The target was the DUF3298 and DUF4163 domain-containing protein of Acetobacterium wieringae: MTYNNNNIISVTQEQYRYSGGAHGNTTQTAHSFGTKTGDELLLGDLLAIPDNQISAKLTAEFQQLKNSDPRYSDIDLTAIASKLGANSPYYLTATGVCVFFNPYEVAYGAVGRVELIIPYTRTDLLVDVETLI

The starting binder was an antibody Fv: VH: QVQLVQSGAEVKKPGASVKVSCKASGYTFTDYGITWVRQAPGQGLEWMGWIDKKYDLINYAQRLQGRVTMTTDTSTSTAYMELRSLRSDDTAVYYCARSGNIGVRDERGRLDPWGQGTLVTVSS VL: DIQMTQSPSSLSASVGDRVTITCRASQSIINFLNWYQQKPGKAPKLLISAASKLQSGVPSRFSGSGSGTDFTLTISSLQPDDFATYYCQQARRSSYTFGQGTKLEIK

Predicted structure:
């Protein structure tokens, strides 16, 4: 899956593995690049947040998601906080930056991929991605 | 005209604390952050940390963590930097500077203007 | 923290010379680099942001270039007012660290 938001392109890759249970596991990787220079952009580059505050600020967003989305009522906020950082996987969508965890990382496998979309209108969390590069 | 005016020079003994003020004028104080930078005699610039009311953020240089506190008073458009448990190697000129918006490429980390500096001397 | 290394640490030059100062980052900072000028007893002054964007009121003889890890500040024809210490500063990641400085002296 790819996404182009004028100056940034996101590339995703999925891998399916089956290892003997009732269901296989699909994992996703994602990378984003400036279209002019090809430099890889990390999540921390898109956030209006210093690196050492990324975990706390975004865990609060996952807590809001846990409280409002029945799919995610059982996500593990402690696991989320321990894994979030400037290098956390993300991709761009039409409406925002999607930060994600693969199955089993922060929830039961039946939940699947856990995804938080930070809308581009959240100027308290995101830089203006149109002018970053 | 955008201007930052700092408090006067101070002489301190080891173990004491110092609090330097930085009064801003000529712009909307809450639209920008304040960065503190120090310069020991004959040495280069050392980034100390910043406070940004727009993003509700405070960030300190790791080597100063636990000894430094940065605050603002929006009613007086004044920023403060307090450094505790002073040592002789804290002798420096302490600058405040207006920080640009971290969300804008041309402004990220951008420091303009700077205060005039405050000499803090720590001697026994 | 991202470390910034300037070279040379000092140089002597004459009015009219072309001067080049370099700055190297310990990891890629894309183009998030600022340049400052500081004269003795004065606060630093911002010259260039985003590696190459000249600030208002800064003479056009100053220019900046580079991306990734290697950056240069160039003064095309040195003037008497340009004798100062110059600092680069990375602006990709907090703590926005400075290079150690380059002192430019009159020959």

The site centred on an acidic, mostly loop stretch from Asp39 to Gln53, containing a nonpolar patch of Ala48, Ile49 and Pro50, and extended to the target's C-terminal residues. The heavy chain initially covered the patch, while light-chain arginines paired with Asp45 and Asp51.

Binder residues carry the prefix H: or L: and are numbered sequentially along each chain; target residues have no prefix. Each trial edited the best design so far, called the template. All structures, and every gain, loss or tie, were computed rather than measured.

## Trial 1

H:I102T/L:F32G/L:R93D ranked far lower than the template and gave no reliable pose. H:Ile102 had rested against Ala48, and L:Arg93 had formed a salt bridge with Asp51. An aspartate facing Asp51 probably introduced repulsion, although the other edits may have contributed.

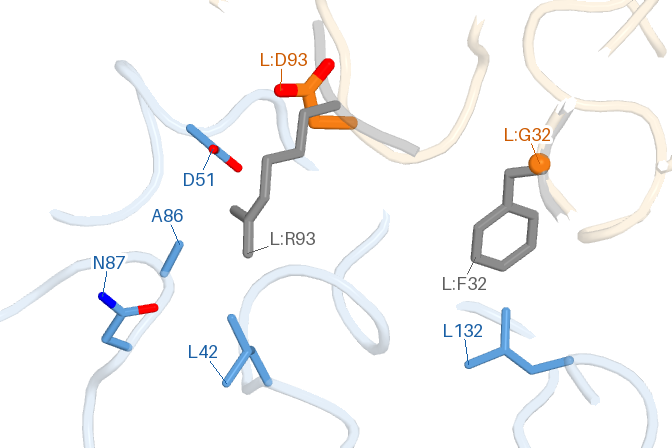
L:R93D/L:F32G overlaid on the template's pose near Leu42, Asp51 and Leu132, with old side chains gray, new ones orange and target residues blue. The close-ups each come from a single predicted structure, whose polar contacts are dashed; the text counts only contacts that most of the models share.

## Trial 2

H:N59K/H:R105K/L:I30E/L:R92S was expected to be a much weaker binder, and could not be placed with confidence. The original residues had contacted Pro50 and Asn52, the C-terminus, Asp39 and Asp45. Removing the L:Arg92 salt bridge to Asp45 and adding a carboxylate beside Asp39 both seemed ill suited to this acidic surface.

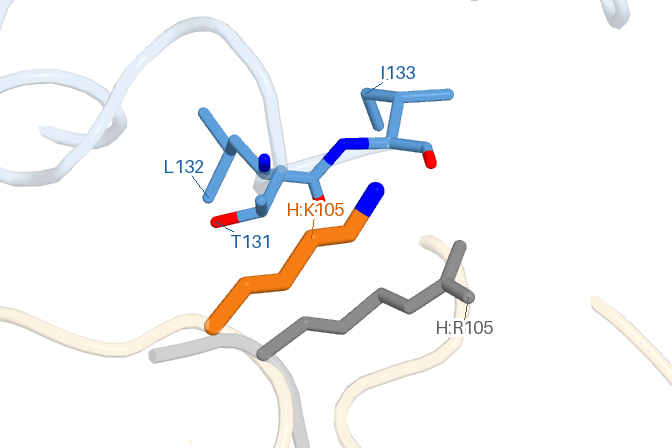
H:R105K overlaid on the template's pose beside Thr131, Leu132 and Ile133.

## Trial 3

The single edit H:G103F ranked far lower. This CDR-H3 glycine had only grazed Val127 and Asp128, and with phenylalanine no dependable complex emerged. The rigid ring may have been hard to accommodate, or may have reshaped the loop.

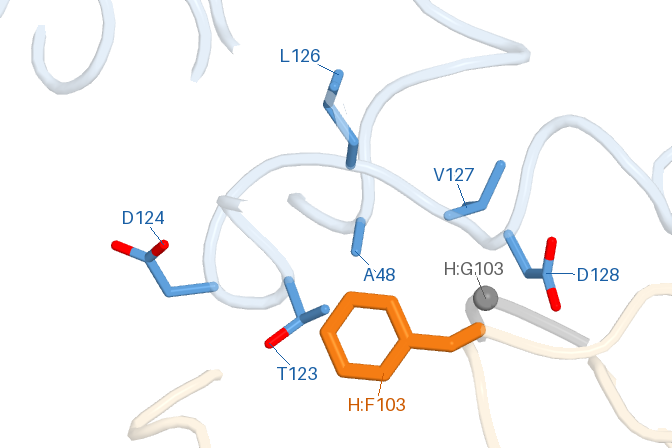
H:G103F with Ala48, Asp124, Val127 and Asp128.

## Trial 4

With H:D52N/H:G103I/H:R108A/L:I30Y, the ranking fell sharply and the pose became uncertain. Alanine could not reproduce the hydrogen bond from H:Arg108 to the Asp45 backbone, and tyrosine added bulk where L:Ile30 had met Asp39 and Ile133. No single edit could be blamed.

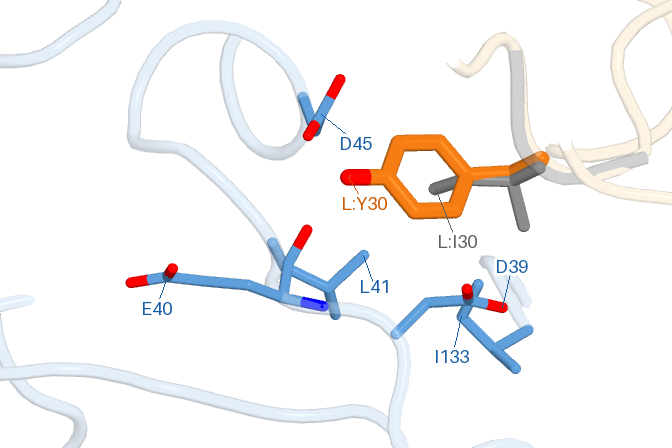
L:I30Y superposed on the template's pose near Asp39 and Ile133.

## Trial 5

Much weaker binding was predicted for H:I102L/H:R108G/L:R92Y, which lacked a convincing pose. Both arginines had engaged Asp45, and L:Arg92 had also bonded to the Glu40 backbone. Losing their positive charge was a plausible cause, though the leucine's effect was not separated.

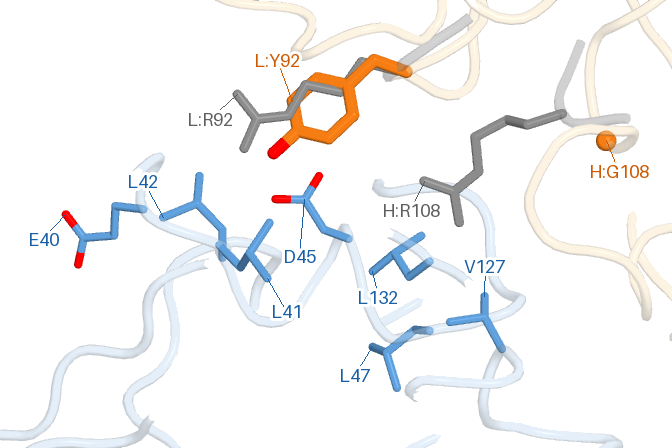
H:R108G/L:R92Y overlaid on the template's pose near Glu40 and Asp45.

## Trial 6

H:Y55F/H:G103S/L:R92K/L:S94A ranked far below the template. Although chemically modest, these edits left no trustworthy structure to inspect. Lysine kept the charge of L:Arg92, but perhaps could not span Glu40 and Asp45 as the broad guanidinium group had. H:Tyr55, which had lain against Ala48 and Asp124, also lost its hydroxyl.

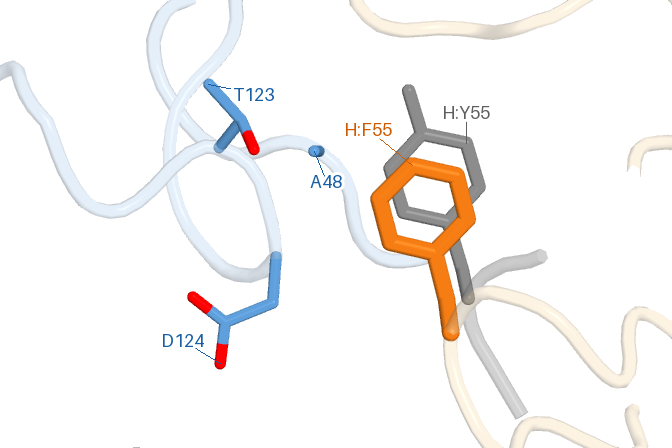
H:Y55F with Ala48, Thr123 and Asp124.

## Trial 7

H:L57F ranked higher and became the template. In CDR-H2, leucine had contacted Pro50, whereas phenylalanine reached Gln53 as well. The H:Asp56 backbone gained a hydrogen bond to Lys57, and H:Arg105 settled against Thr131. Aromatic faces pair well with proline rings, which probably favored this edit.

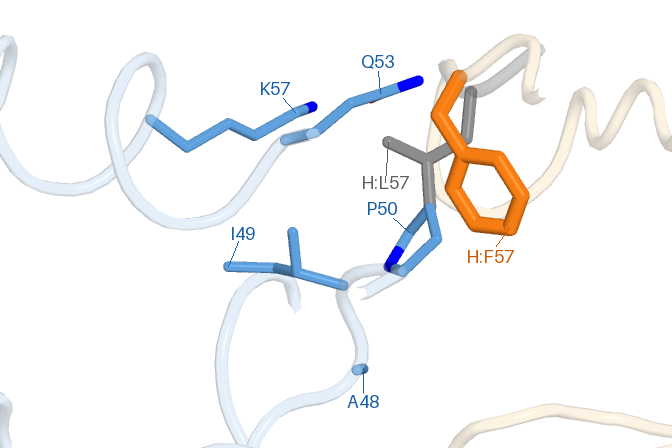
H:L57F with Pro50, Gln53 and Lys57.

## Trial 8

H:G103K/H:R110W/L:N31K was expected to be a weaker binder. H:Lys103 reached Ala48, Thr123 and Val127 and bonded to the Thr123 backbone, while the other new residues made no lasting contact. Meanwhile, H:Tyr55 left Ala48 and Asp124, and H:Asp56 lost its bond to Lys57. Added contacts at one position thus did not ensure an overall gain.

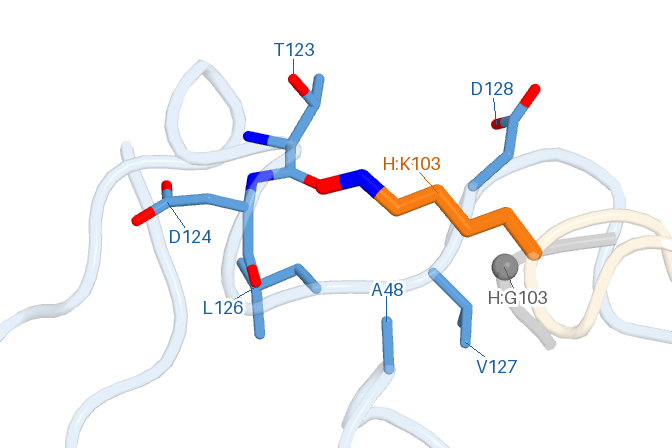
H:G103K with Ala48, Thr123 and Val127.

## Trial 9

H:I102L/H:G103V/L:R92G/L:R93K ranked much lower. The antibody adopted a different pose, with H:Leu102 against Phe33 instead of the nonpolar patch, and H:Val103 against Gln13, His31 and Phe33. The CDR-L3 salt bridges to Asp45 and Asp51 disappeared, suggesting that the arginines had helped to hold the original orientation.

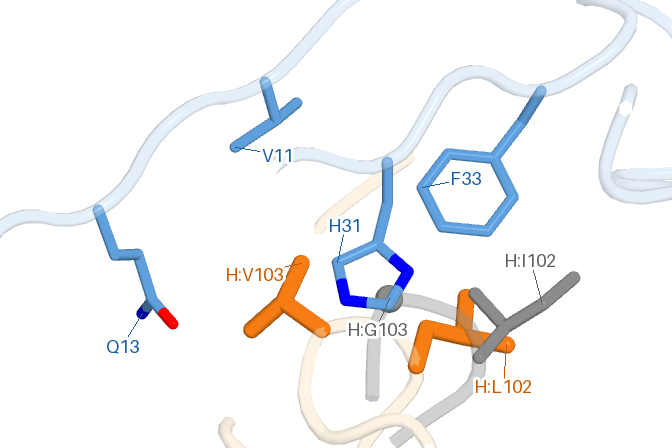
H:I102L/H:G103V near Gln13, His31 and Phe33, with the template laid onto the new pose.

## Trial 10

On its own, H:I102Y lowered the ranking. Isoleucine had covered Ala48, Ile49 and Pro50, but tyrosine lay against Val127 instead, and CDR-H2 lost contacts with Lys57 and Asp124. In this loop context, the larger ring apparently did not settle on the patch.

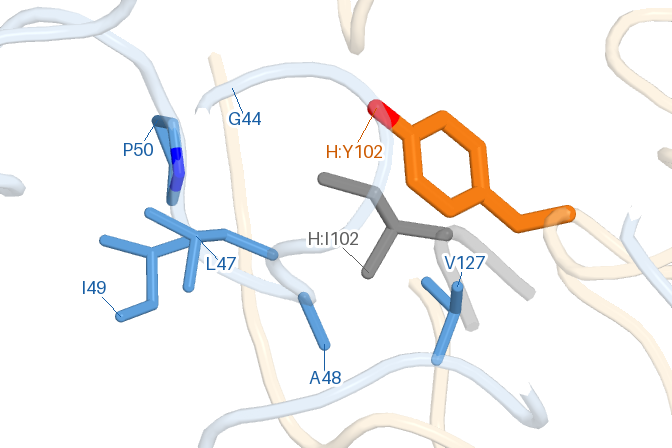
H:I102Y with Ala48, Ile49, Pro50 and Val127.

## Trial 11

H:I102Y/H:G103K/H:D106Q/L:N31K was expected to be a stronger binder, and all four edits were carried forward. Here H:Tyr102 stayed on Ala48, Ile49 and Pro50. H:Lys103 and L:Lys31 bonded to the backbones of Asp124 and Ile133, respectively, and H:Gln106 brushed Thr131. In CDR-H2, H:Tyr55 lost its contacts, while H:Trp50, H:Asp56 and H:Phe57 gained others around Pro50.

Three of these edits had appeared in lower-ranking variants, so context mattered. The neighbouring lysine or the removal of the H:Asp106 charge may have helped seat the tyrosine.

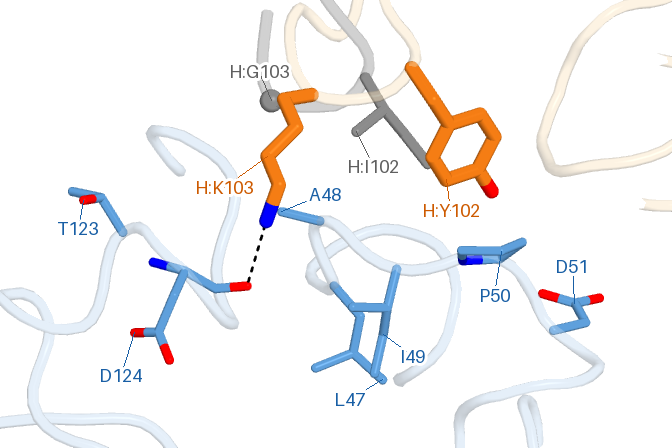
H:I102Y/H:G103K with Ala48, Ile49, Pro50 and Asp124.

## Trial 12

H:I58T/H:Y102R/L:I30T/L:R92D ranked far below the new template, with no reliable placement. It put a charge where H:Tyr102 had covered nonpolar residues, and an aspartate where L:Arg92 had paired with Asp45. Either mismatch could have been costly, and the threonines' effects remained unknown.

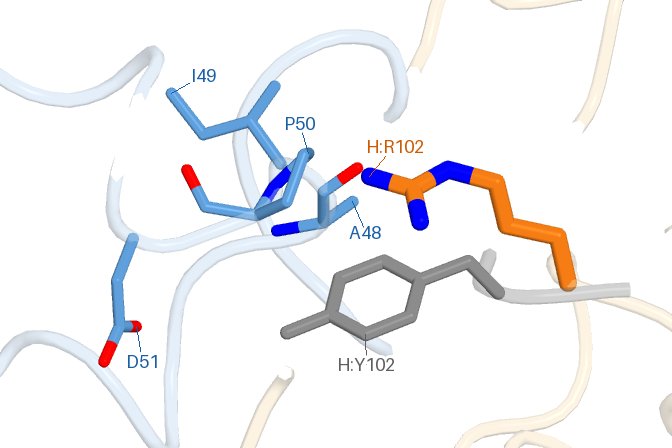
H:Y102R superposed on the template's pose near Ala48, Ile49 and Pro50.

## Trial 13

For H:F57Y/H:Y102E/L:I30P/L:S94N, predicted binding was much weaker. H:Tyr57 kept the ring's contacts and added a hydrogen bond to the Ala48 backbone, and L:Pro30 still met Asp39. However, H:Glu102 largely withdrew from the patch, L:Asn94 lost the serine's bond to the Asp51 backbone, and L:Ser28 no longer bonded to Asp39. These losses probably outweighed the gains.

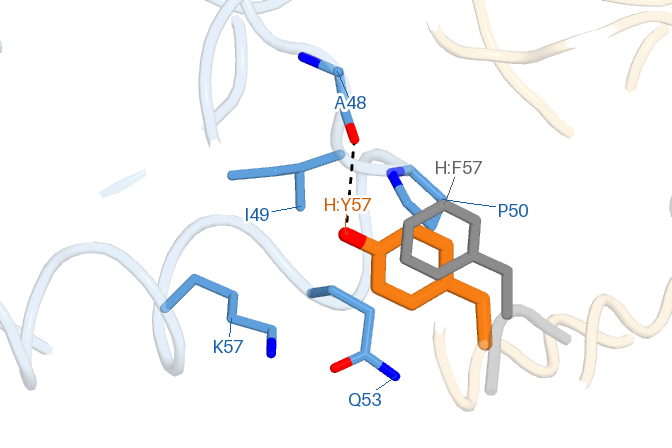
H:F57Y with Ala48, Ile49, Pro50 and Gln53.

## Trial 14

H:V104E left the ranking essentially unchanged, and the template was kept. Neither valine nor glutamate engaged the target steadily from this CDR-H3 position, which may explain why an acid was tolerated.

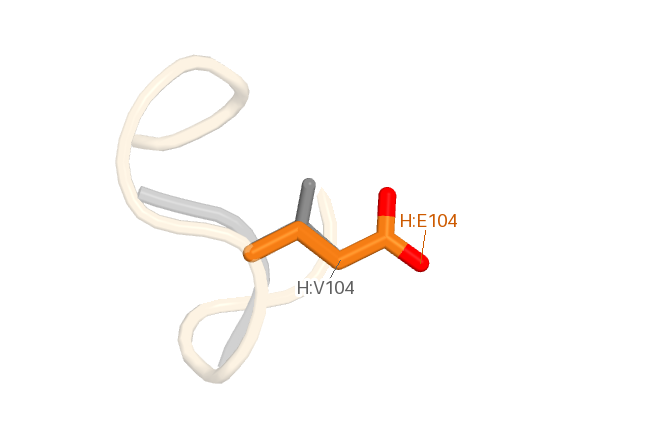
H:V104E, with no target residue near enough to draw.

## Trial 15

H:K54L/H:N101L/H:V104E ranked higher and was adopted. None of these positions held a steady contact before or after. Elsewhere, H:Gln106 gained a bond to the Thr131 backbone and L:Ser94 shifted its packing from Pro50 to Asp51, while H:Lys103 and L:Lys31 lost their hydrogen bonds. The contacts did not explain the gain. Since H:V104E alone had been neutral, one or both leucines probably contributed indirectly.

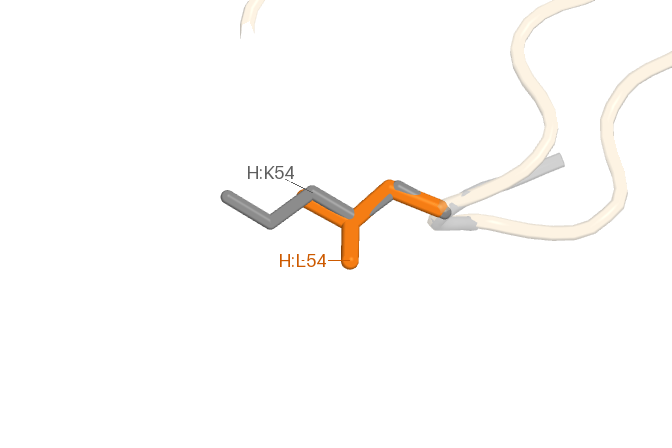
H:K54L, with no target residue within drawing range.

## The resulting design

The design from trial 15 was the best overall and ranked far higher than the start: VH: QVQLVQSGAEVKKPGASVKVSCKASGYTFTDYGITWVRQAPGQGLEWMGWIDKLYDFINYAQRLQGRVTMTTDTSTSTAYMELRSLRSDDTAVYYCARSGLYKERQERGRLDPWGQGTLVTVSS VL: DIQMTQSPSSLSASVGDRVTITCRASQSIIKFLNWYQQKPGKAPKLLISAASKLQSGVPSRFSGSGSGTDFTLTISSLQPDDFATYYCQQARRSSYTFGQGTKLEIK

It carried H:K54L/H:L57F/H:N101L/H:I102Y/H:G103K/H:V104E/H:D106Q/L:N31K, and its interface was predicted with confidence.

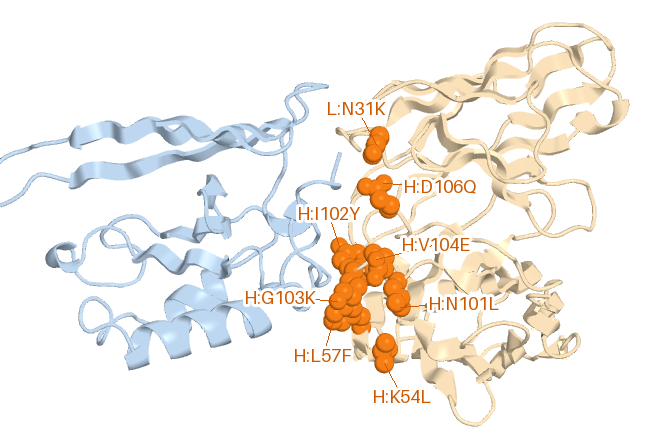
The final complex, with the target pale blue, the binder pale orange and side chains differing from the start as orange spheres.

The predictions favored aromatic cover for the nonpolar patch, supplied by H:Trp50, H:Phe57 and H:Tyr102. Only the phenylalanine was shown to help on its own; the tyrosine helped only as part of a combination. Beside the patch, they favored keeping L:Arg92 opposite Asp45 and L:Arg93 opposite Asp51, with small hydrogen-bonding side chains at L:Ser94, for the Asp51 backbone, and L:Ser28, for Asp39. Backbone bonds from H:Asp56 and H:Ile58 held Gln53 and Asn52. The rim was completed by L:Ile30 on Asp39 and by the long polar side chains of H:Lys103, H:Arg105 and H:Gln106 on Ala48, Leu132 and Thr131.

The predictions disfavored phenylalanine in place of H:Gly103. Every variant that replaced either CDR-L3 arginine, or put a charged or small polar residue at H:102, also ranked far lower, although those edits were always accompanied by others.